# Nanobody design against Dictyostelium calcium-binding protein B

The starting design was a 116-residue nanobody (VHH) that sat against a mostly helical patch of calcium-binding protein B from Dictyostelium discoideum. All structures and outcomes described here were predicted by a model, and none was measured in an experiment.

Target sequence: MASKVDYQSGKKHGLQLKNQESELDSIAAEFAGELDEATLSKYKTQFMSYDINNSGDIDHYELQLLMEKINQPKTYLELKKMIEQVDSTGKGAINFRDFIKMMTGKTSSILQKILMFEEMGKKSEQPKGIPQKRSISDLP

Starting binder sequence: QLQLVESGGGLVQAGGSMRLSCAASGSADDAIEGWHRQAPGKQRELVAAILGGATLYDDSVKGRFTISRDNTKNTVYLQMNSLKVEDTAVYYCARLDFDDGIEWYWGQGTQVTVSS

Folding the sequences together gives this model.
Amino acid sequence: MASKVDYQSGKKHGLQLKNQESELDSIAAEFAGELDEATLSKYKTQFMSYDINNSGDIDHYELQLLMEKINQPKTYLELKKMIEQVDSTGKGAINFRDFIKMMTGKTSSILQKILMFEEMGKKSEQPKGIPQKRSISDLP
Amino acid sequence: QLQLVESGGGLVQAGGSMRLSCAASGSADDAIEGWHRQAPGKQRELVAAILGGATLYDDSVKGRFTISRDNTKNTVYLQMNSLKVEDTAVYYCARLDFDDGIEWYWGQGTQVTVSS
């Protein structure tokens, strides 16, 4: 099924997205023994939403757009430092493997905190620290 | 061992104001802190959260509630203005620490009752 995307790089975008998603699934499989499938799928979806150009990495520009979207604009130097805390390759971008490690608390970073904060704004999640209080009765 | 103690709840007339405080034991650090509430027969919901000066609010309280933090007192505040009967709930402060993994901590809750 050829993508019906228009000439404005929509066809390239669709093919690039399919190839990226396959690579992300392969990376997610490396963590299957540590994280359940629902968590890995959530991280993949989240990562893909930040990787606007489907490069397979979150670069400085994409991080800048994310920070502006959540009303936390950052300077170039601040963004560079945020990437450096997470980027294991030194290429100035965050790959999906680094993203998963960051989100699981293996790498302490301000970016992880900001991303979890933005996720909280998207849905009403209860923090899980004292489970005996209402955990079952909260389900519809 | 982190402990969170809420204070400042009580009874208030609709249209009134109230400030909740959440004092944390232990060291100040960069954590996500916030307030949730649970009305009788309803699910617990996020009200407001703060991280390093950035804030977020549930749509139902935007413009009326303000979350803030005093780092010297290791205390988070929720200023609630223009209170409505619908704001009646038990309010819980919560803190997410990242030091030894991702752990949420809850306070015991404080009742806020808004009478018409």

Residues are numbered sequentially along each chain, without an antibody numbering scheme. The binder's three CDR loops gathered around the target helix bearing Lys113, Met116, Phe117 and Met120. Ile32 from CDR1, Leu51, Ala54 and Leu56 from CDR2, and Leu96, Phe98, Ile102 and Trp104 from CDR3 formed a hydrophobic face against it. Binder Asp30 made a backbone hydrogen bond to target Lys113, while in the framework Leu46 touched target Met120 and Trp106 reached the target's C-terminal tail.

Each design was made by swapping residues in the best binder so far, called the incumbent, and was compared with it.

## Design 1: Glu103Gln and Trp104Met

Both swaps fell in CDR3. Glu103 had no stable partner on the target, whereas Trp104 rested on target Met120 and Pro127.

Predicted binding was essentially unchanged, and the starting design remained the incumbent. The pose shifted, Met104 met target Leu139 and Pro140, and binder His36 and Leu96 also picked up tail contacts, while Asp30 lost its hydrogen bond. The new packing may have compensated for losing that bond and the tryptophan ring.

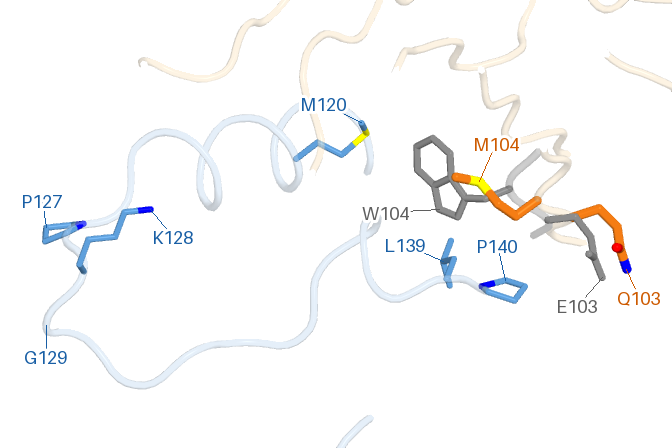
Trp104Met and Glu103Gln near target Met120, Pro127, Leu139 and Pro140, with old side chains in gray, new ones in orange and target residues in blue. Each close-up shows one of several predicted models, with close polar atoms joined by dashes; the description keeps to bonds found in a majority of the models.

## Design 2: Ile32Tyr and Trp104Leu

Ile32 in CDR1, which touched target Met116, Phe117 and Met120, became tyrosine. Trp104, still on target Met120 and Pro127, became leucine.

This design scored far below the incumbent and was dropped. The binder could not be placed reliably, so there were no new contacts to examine. A bulky ring may not have fitted at the center of the hydrophobic face, although the leucine could also have been responsible.

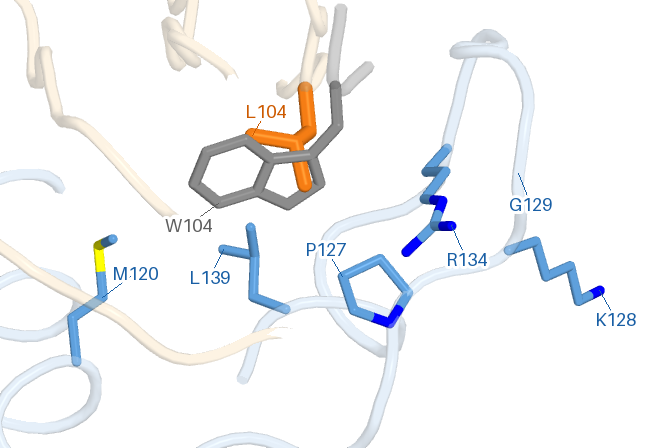
Trp104Leu with target Met120, Pro127, Arg134 and Leu139.

## Design 3: Ala49Asn

Ala49 in CDR2, which only grazed target Phe117 and Met120, was replaced by the larger, polar asparagine.

Predicted affinity stayed about level, and the swap was not kept. Asn49 lay against target Phe117 in a shifted pose. Binder Arg44 and Tyr92 gained hydrogen bonds to target Gln132 and Arg134, respectively, but Arg44 also came close to the like charge of Arg134. Binder Asp30 lost its hydrogen bond and Leu96 left target Met116, so gains and losses plausibly cancelled.

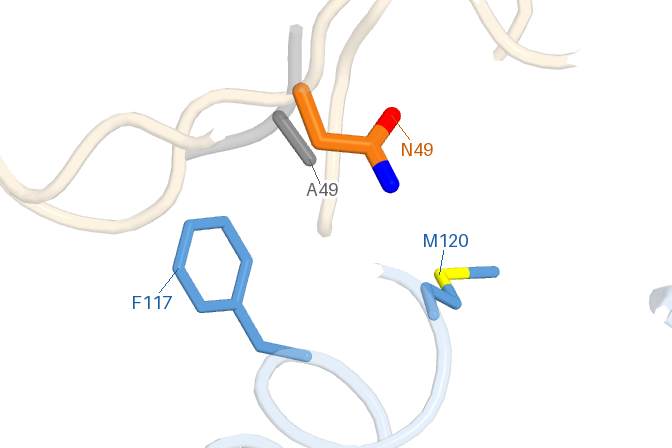
Ala49Asn beside target Phe117 and Met120.

## Design 4: Ile102Pro and Trp104Met

In CDR3, proline replaced Ile102, which touched target Thr104 and Met116, and methionine replaced Trp104, which touched target Met120 and Pro127.

Predicted binding was improved, and this design became the incumbent. The pose shifted, with Pro102 still on target Met116, Met104 lacking a consistent partner and the Asp30 hydrogen bond gone. These contacts did not explain the gain. Proline restricts the backbone and may have held CDR3 in a favorable shape, but neither swap was tried alone, so the credit belonged to the pair.

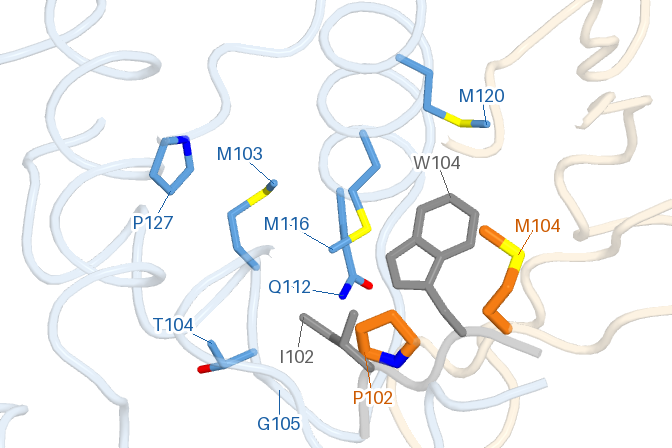
Ile102Pro and Trp104Met with target Thr104, Met116, Met120 and Pro127.

## Design 5: Ala54Ile and Glu103Gln

Ala54 in CDR2, lying against target Gln72 and Phe117, was enlarged to isoleucine. Glu103, which made no lasting contact, became neutral glutamine.

The design scored about level with the incumbent, which stayed in place. Although the pose shifted, Ile54 touched the same target residues as alanine had, and Gln103 remained unengaged. The larger side chain apparently found little extra to grip.

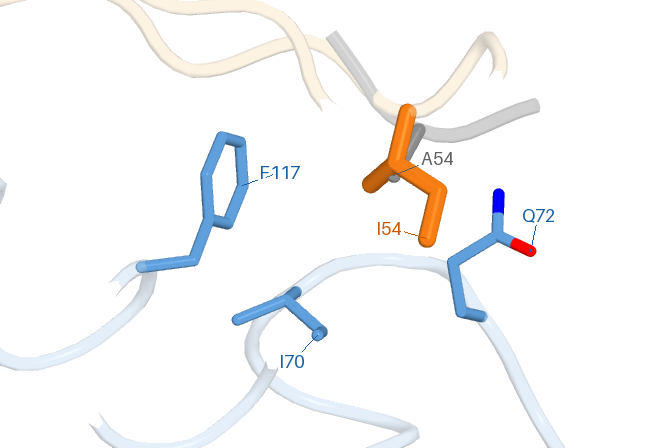
Ala54Ile with target Ile70, Gln72 and Phe117.

## Design 6: Ala28Ser and Glu103Gln

Ala28 in CDR1 gained a hydroxyl group and Glu103 in CDR3 lost its charge. Neither original residue had a regular contact with the target.

Predicted binding was effectively unchanged, and neither swap was carried forward. Ser28 and Gln103 also stayed clear of the target, as might be expected for mild changes outside the contact surface.

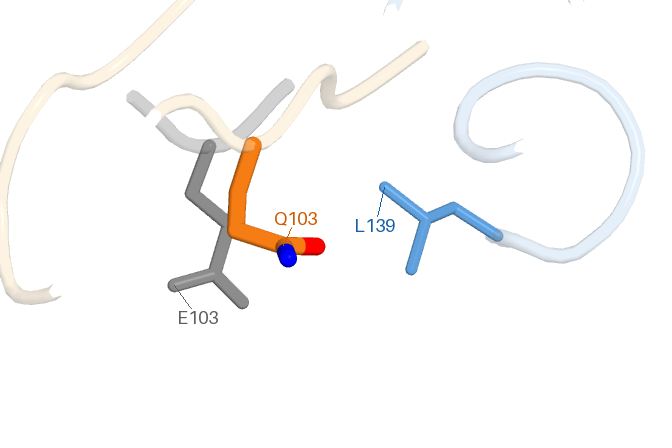
Glu103Gln with target Leu139.

## Design 7: Glu103Gln

Glu103, without a stable target partner in the incumbent, was changed to glutamine on its own.

Predicted affinity hardly moved, so design 4 remained the incumbent. Gln103 found no partner either. Elsewhere, binder His36, Gln43 and Asp59 gained contacts with target Ile136, Lys133 and Lys123, respectively, to no evident benefit. The charge at position 103 seemed to matter little in this binder.

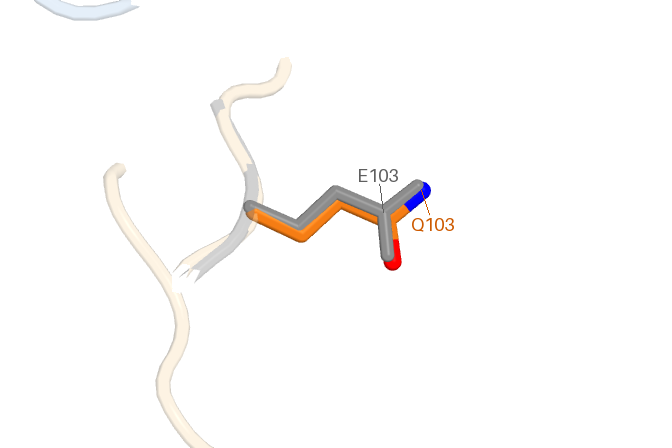
Glu103Gln with the old binder overlaid on the new pose and no target residue near enough to draw.

## Design 8: Leu51Val and Asp100Asn

Leu51 in CDR2, which spanned target Lys113, Ile114 and Phe117, was shortened to valine. Asp100 in CDR3, which just brushed target Lys106, became asparagine.

Predicted affinity decreased, and the design was discarded. The binder adopted a different pose, in which Val51 touched target Ile110 and Lys113 but no longer Ile114 or Phe117, and Asn100 skimmed target Lys133. Valine may have been too short to cover the hydrophobic patch, though removing a negative charge near the target's lysines could also have contributed.

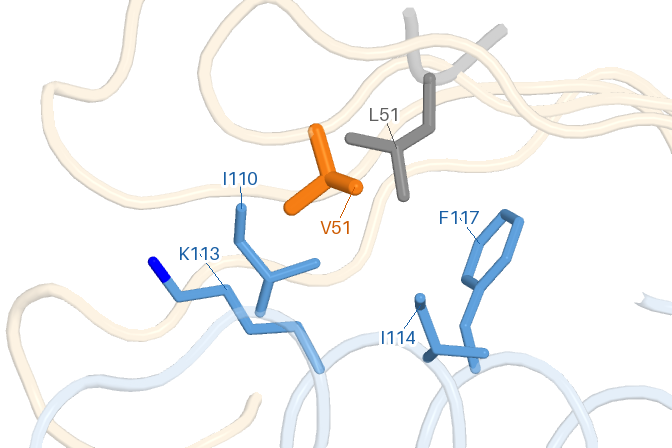
Leu51Val among target Ile110, Lys113, Ile114 and Phe117.

## Design 9: Ala54Ile

The only swap was isoleucine for Ala54, the CDR2 residue next to target Gln72 and Phe117.

Predicted binding was about the same, and the incumbent was retained. Ile54 kept both partners. Binder Gln43, Leu96 and Pro102 gained contacts with target Gln126, Leu139 and Thor104, respectively, while binder Leu51 lost target Ile114. The site evidently had room for isoleucine, but the swap offered no clear advantage by itself.

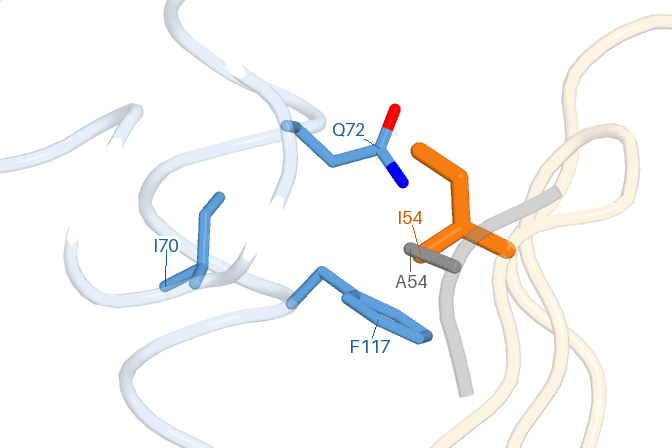
Ala54Ile beside target Ile70, Gln72 and Phe117.

## Design 10: Ala28Ser and Ala54Ile

Serine replaced Ala28, which had no persistent target contact, and isoleucine replaced Ala54, which touched target Gln72 and Phe117.

The design scored slightly above the incumbent and took its place. The pose shifted, yet Ser28 remained unengaged and Ile54 kept the same neighbors, so the contacts gave no clear reason. Neither swap had helped in earlier designs. Together they may have subtly adjusted how CDR1 and CDR2 sat on the target.

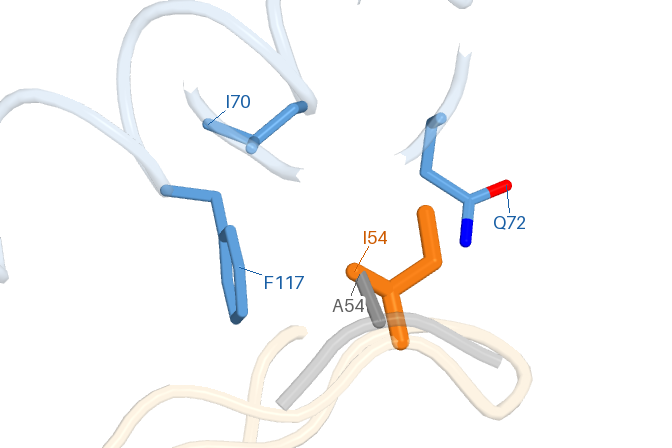
Ala54Ile and the surrounding target residues Ile70, Gln72 and Phe117.

## Design 11: Ile32Val and Leu56Ile

Ile32, in contact with target Met116, Phe117 and Met120, was trimmed to valine. Leu56 in CDR2, which lay on target Phe117 and Gly121, became its isomer isoleucine.

Predicted binding was sharply reduced, and design 10 stayed the incumbent. No dependable pose emerged. Both swaps preserved hydrophobicity but altered side chains that met target Phe117, suggesting that exact shape mattered there. Their separate effects could not be told apart.

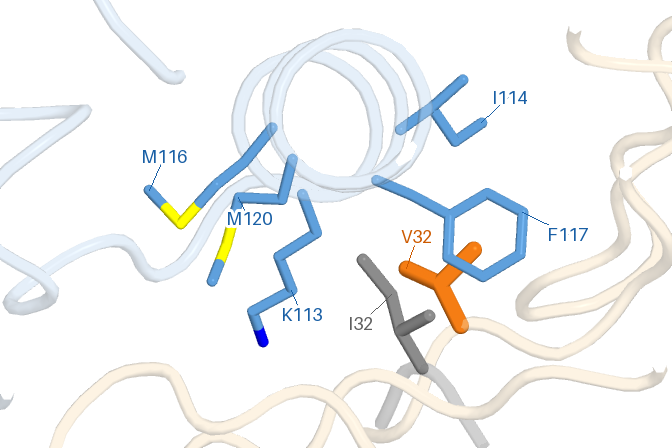
Ile32Val with target Lys113, Ile114, Met116, Phe117 and Met120.

## Design 12: Ala49Tyr

Ala49 in CDR2, which by now rested against target Phe117, was replaced by tyrosine.

Predicted affinity increased slightly, making this the new incumbent. Tyr49 settled against target Met120, which binder Leu56 now reached as well. Framework Arg44 gained a hydrogen bond to the backbone of target Lys128 and a salt bridge with target Asp138. Aromatic rings pair well with methionine, which may explain why tyrosine helped where asparagine, in an earlier background, had not. The added tail contacts may also have played a part.

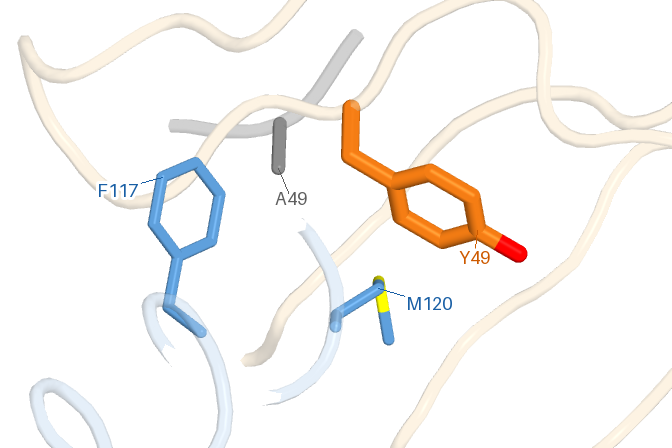
Ala49Tyr beside target Phe117 and Met120.

## Design 13: Glu103Gln

Glutamine again replaced Glu103. In this incumbent, the glutamate lay against target Arg134 and Ile136 and formed a salt bridge with that arginine.

The design scored below the incumbent and was set aside. Gln103 made only glancing contact with target Lys133 and Leu139. Binder Asp30 lost a salt bridge with target Lys113, and Arg44 lost its hydrogen bonds to the backbone of target Lys128 and Gly129. New hydrogen bonds from binder Gln43, Gly101 and Met104 did not make up the difference. A previously harmless swap had probably become costly because the charge now had a partner.

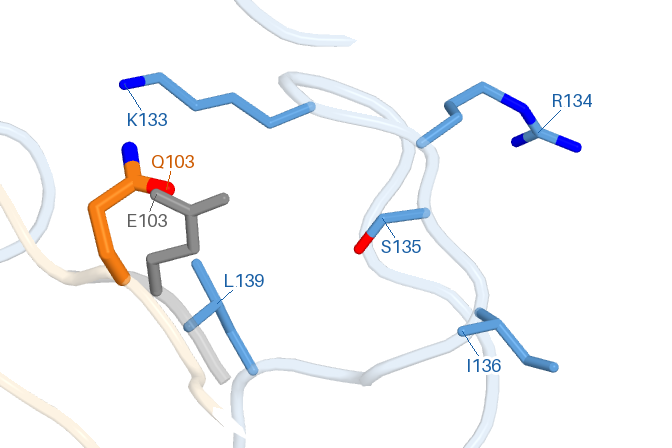
Glu103Gln with target Lys133, Arg134, Ser135, Ile136 and Leu139.

## Design 14: Met104Phe

Met104 in CDR3 became phenylalanine. The methionine had touched target Asp138 and shared a backbone-to-backbone hydrogen bond with target Ser135.

Predicted binding was reduced, so methionine was kept. Phe104 lay on target Ile136 and Leu139 without that bond. Binder His36 and Leu46 gained target Pro140, and Tyr49 gained target Phe117, but Ile32 lost target Met116 and Arg44 lost its bonds to the tail backbone. The rigid ring seemed to rearrange the tail, adding packing at the expense of more useful interactions.

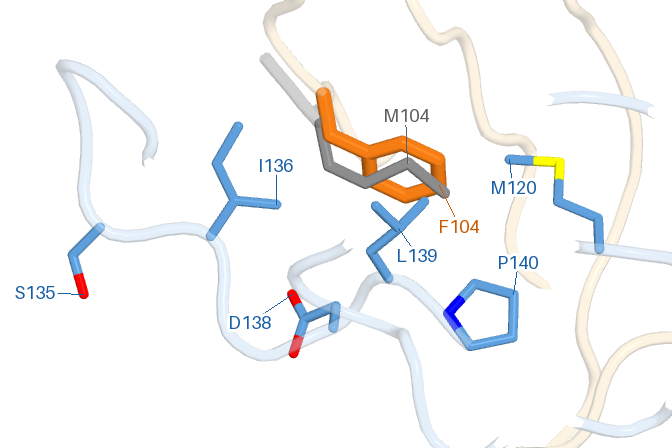
Met104Phe with target Ser135, Ile136, Asp138, Leu139 and Pro140.

## Design 15: Ile32Trp and Pro102His

Tryptophan replaced Ile32, which contacted target Met116, Phe117 and Met120. Histidine replaced Pro102, which contacted target Met116 and Leu139.

Predicted affinity decreased steeply, and the incumbent stood. The binder's position was too uncertain to assign contacts. Tryptophan may have crowded the target helix, histidine may have loosened CDR3 or disturbed its nonpolar contacts, or both may have happened.

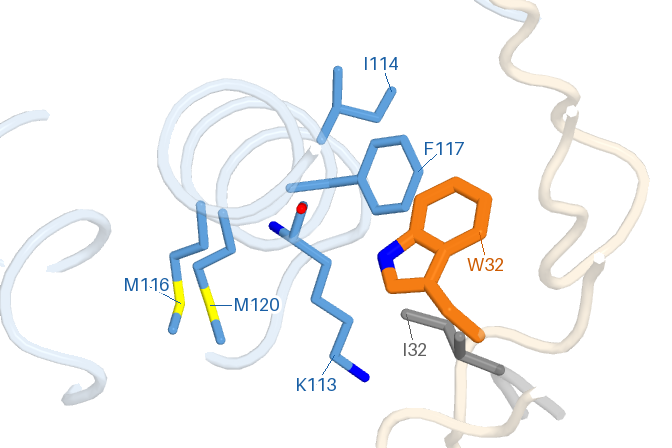
Ile32Trp with target Lys113, Ile114, Met116, Phe117 and Met120.

## The final design

Design 12 was the best overall, carrying Ala28Ser, Ala49Tyr, Ala54Ile, Ile102Pro and Trp104Met. It scored far above the starting design, and its interface was predicted with moderate confidence.

Final binder sequence: QLQLVESGGGLVQAGGSMRLSCAASGSSDDAIEGWHRQAPGKQRELVAYILGGITLYDDSVKGRFTISRDNTKNTVYLQMNSLKVEDTAVYYCARLDFDDGPEMYWGQGTQVTVSS

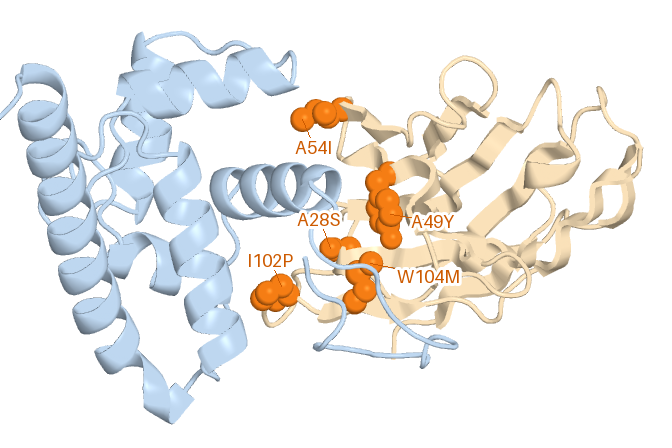
The whole final complex, with the target in pale blue, the binder in pale orange and side chains that differ from the start as orange spheres.

## What this target wants from a binder

The predictions favored a closely fitted hydrophobic face over target Met116, Phe117 and Met120. Aliphatic Ile32, Leu51, Leu56 and Leu96 and aromatic Phe98 carried this face on the binder. Tyrosine at position 49 added a little, as did Ile54 together with Ser28, and the clearest single step came from Pro102 paired with flexible Met104.

Around that core, the favored binder matched charges: its Asp30, Asp58 and Glu103 met target Lys113, Lys123 and Arg134, and its Arg44 met target Asp138. It also held the backbone of the target's tail through hydrogen bonds from Arg44, Met104 and Trp106.

The predictions argued against resizing binder Ile32, since every design that did so fared far worse, although each carried a second swap. Shortening Leu51 was suspect with the same caveat. Once the tail was engaged, the changes to avoid were neutralizing binder Glu103 and putting phenylalanine in place of Met104.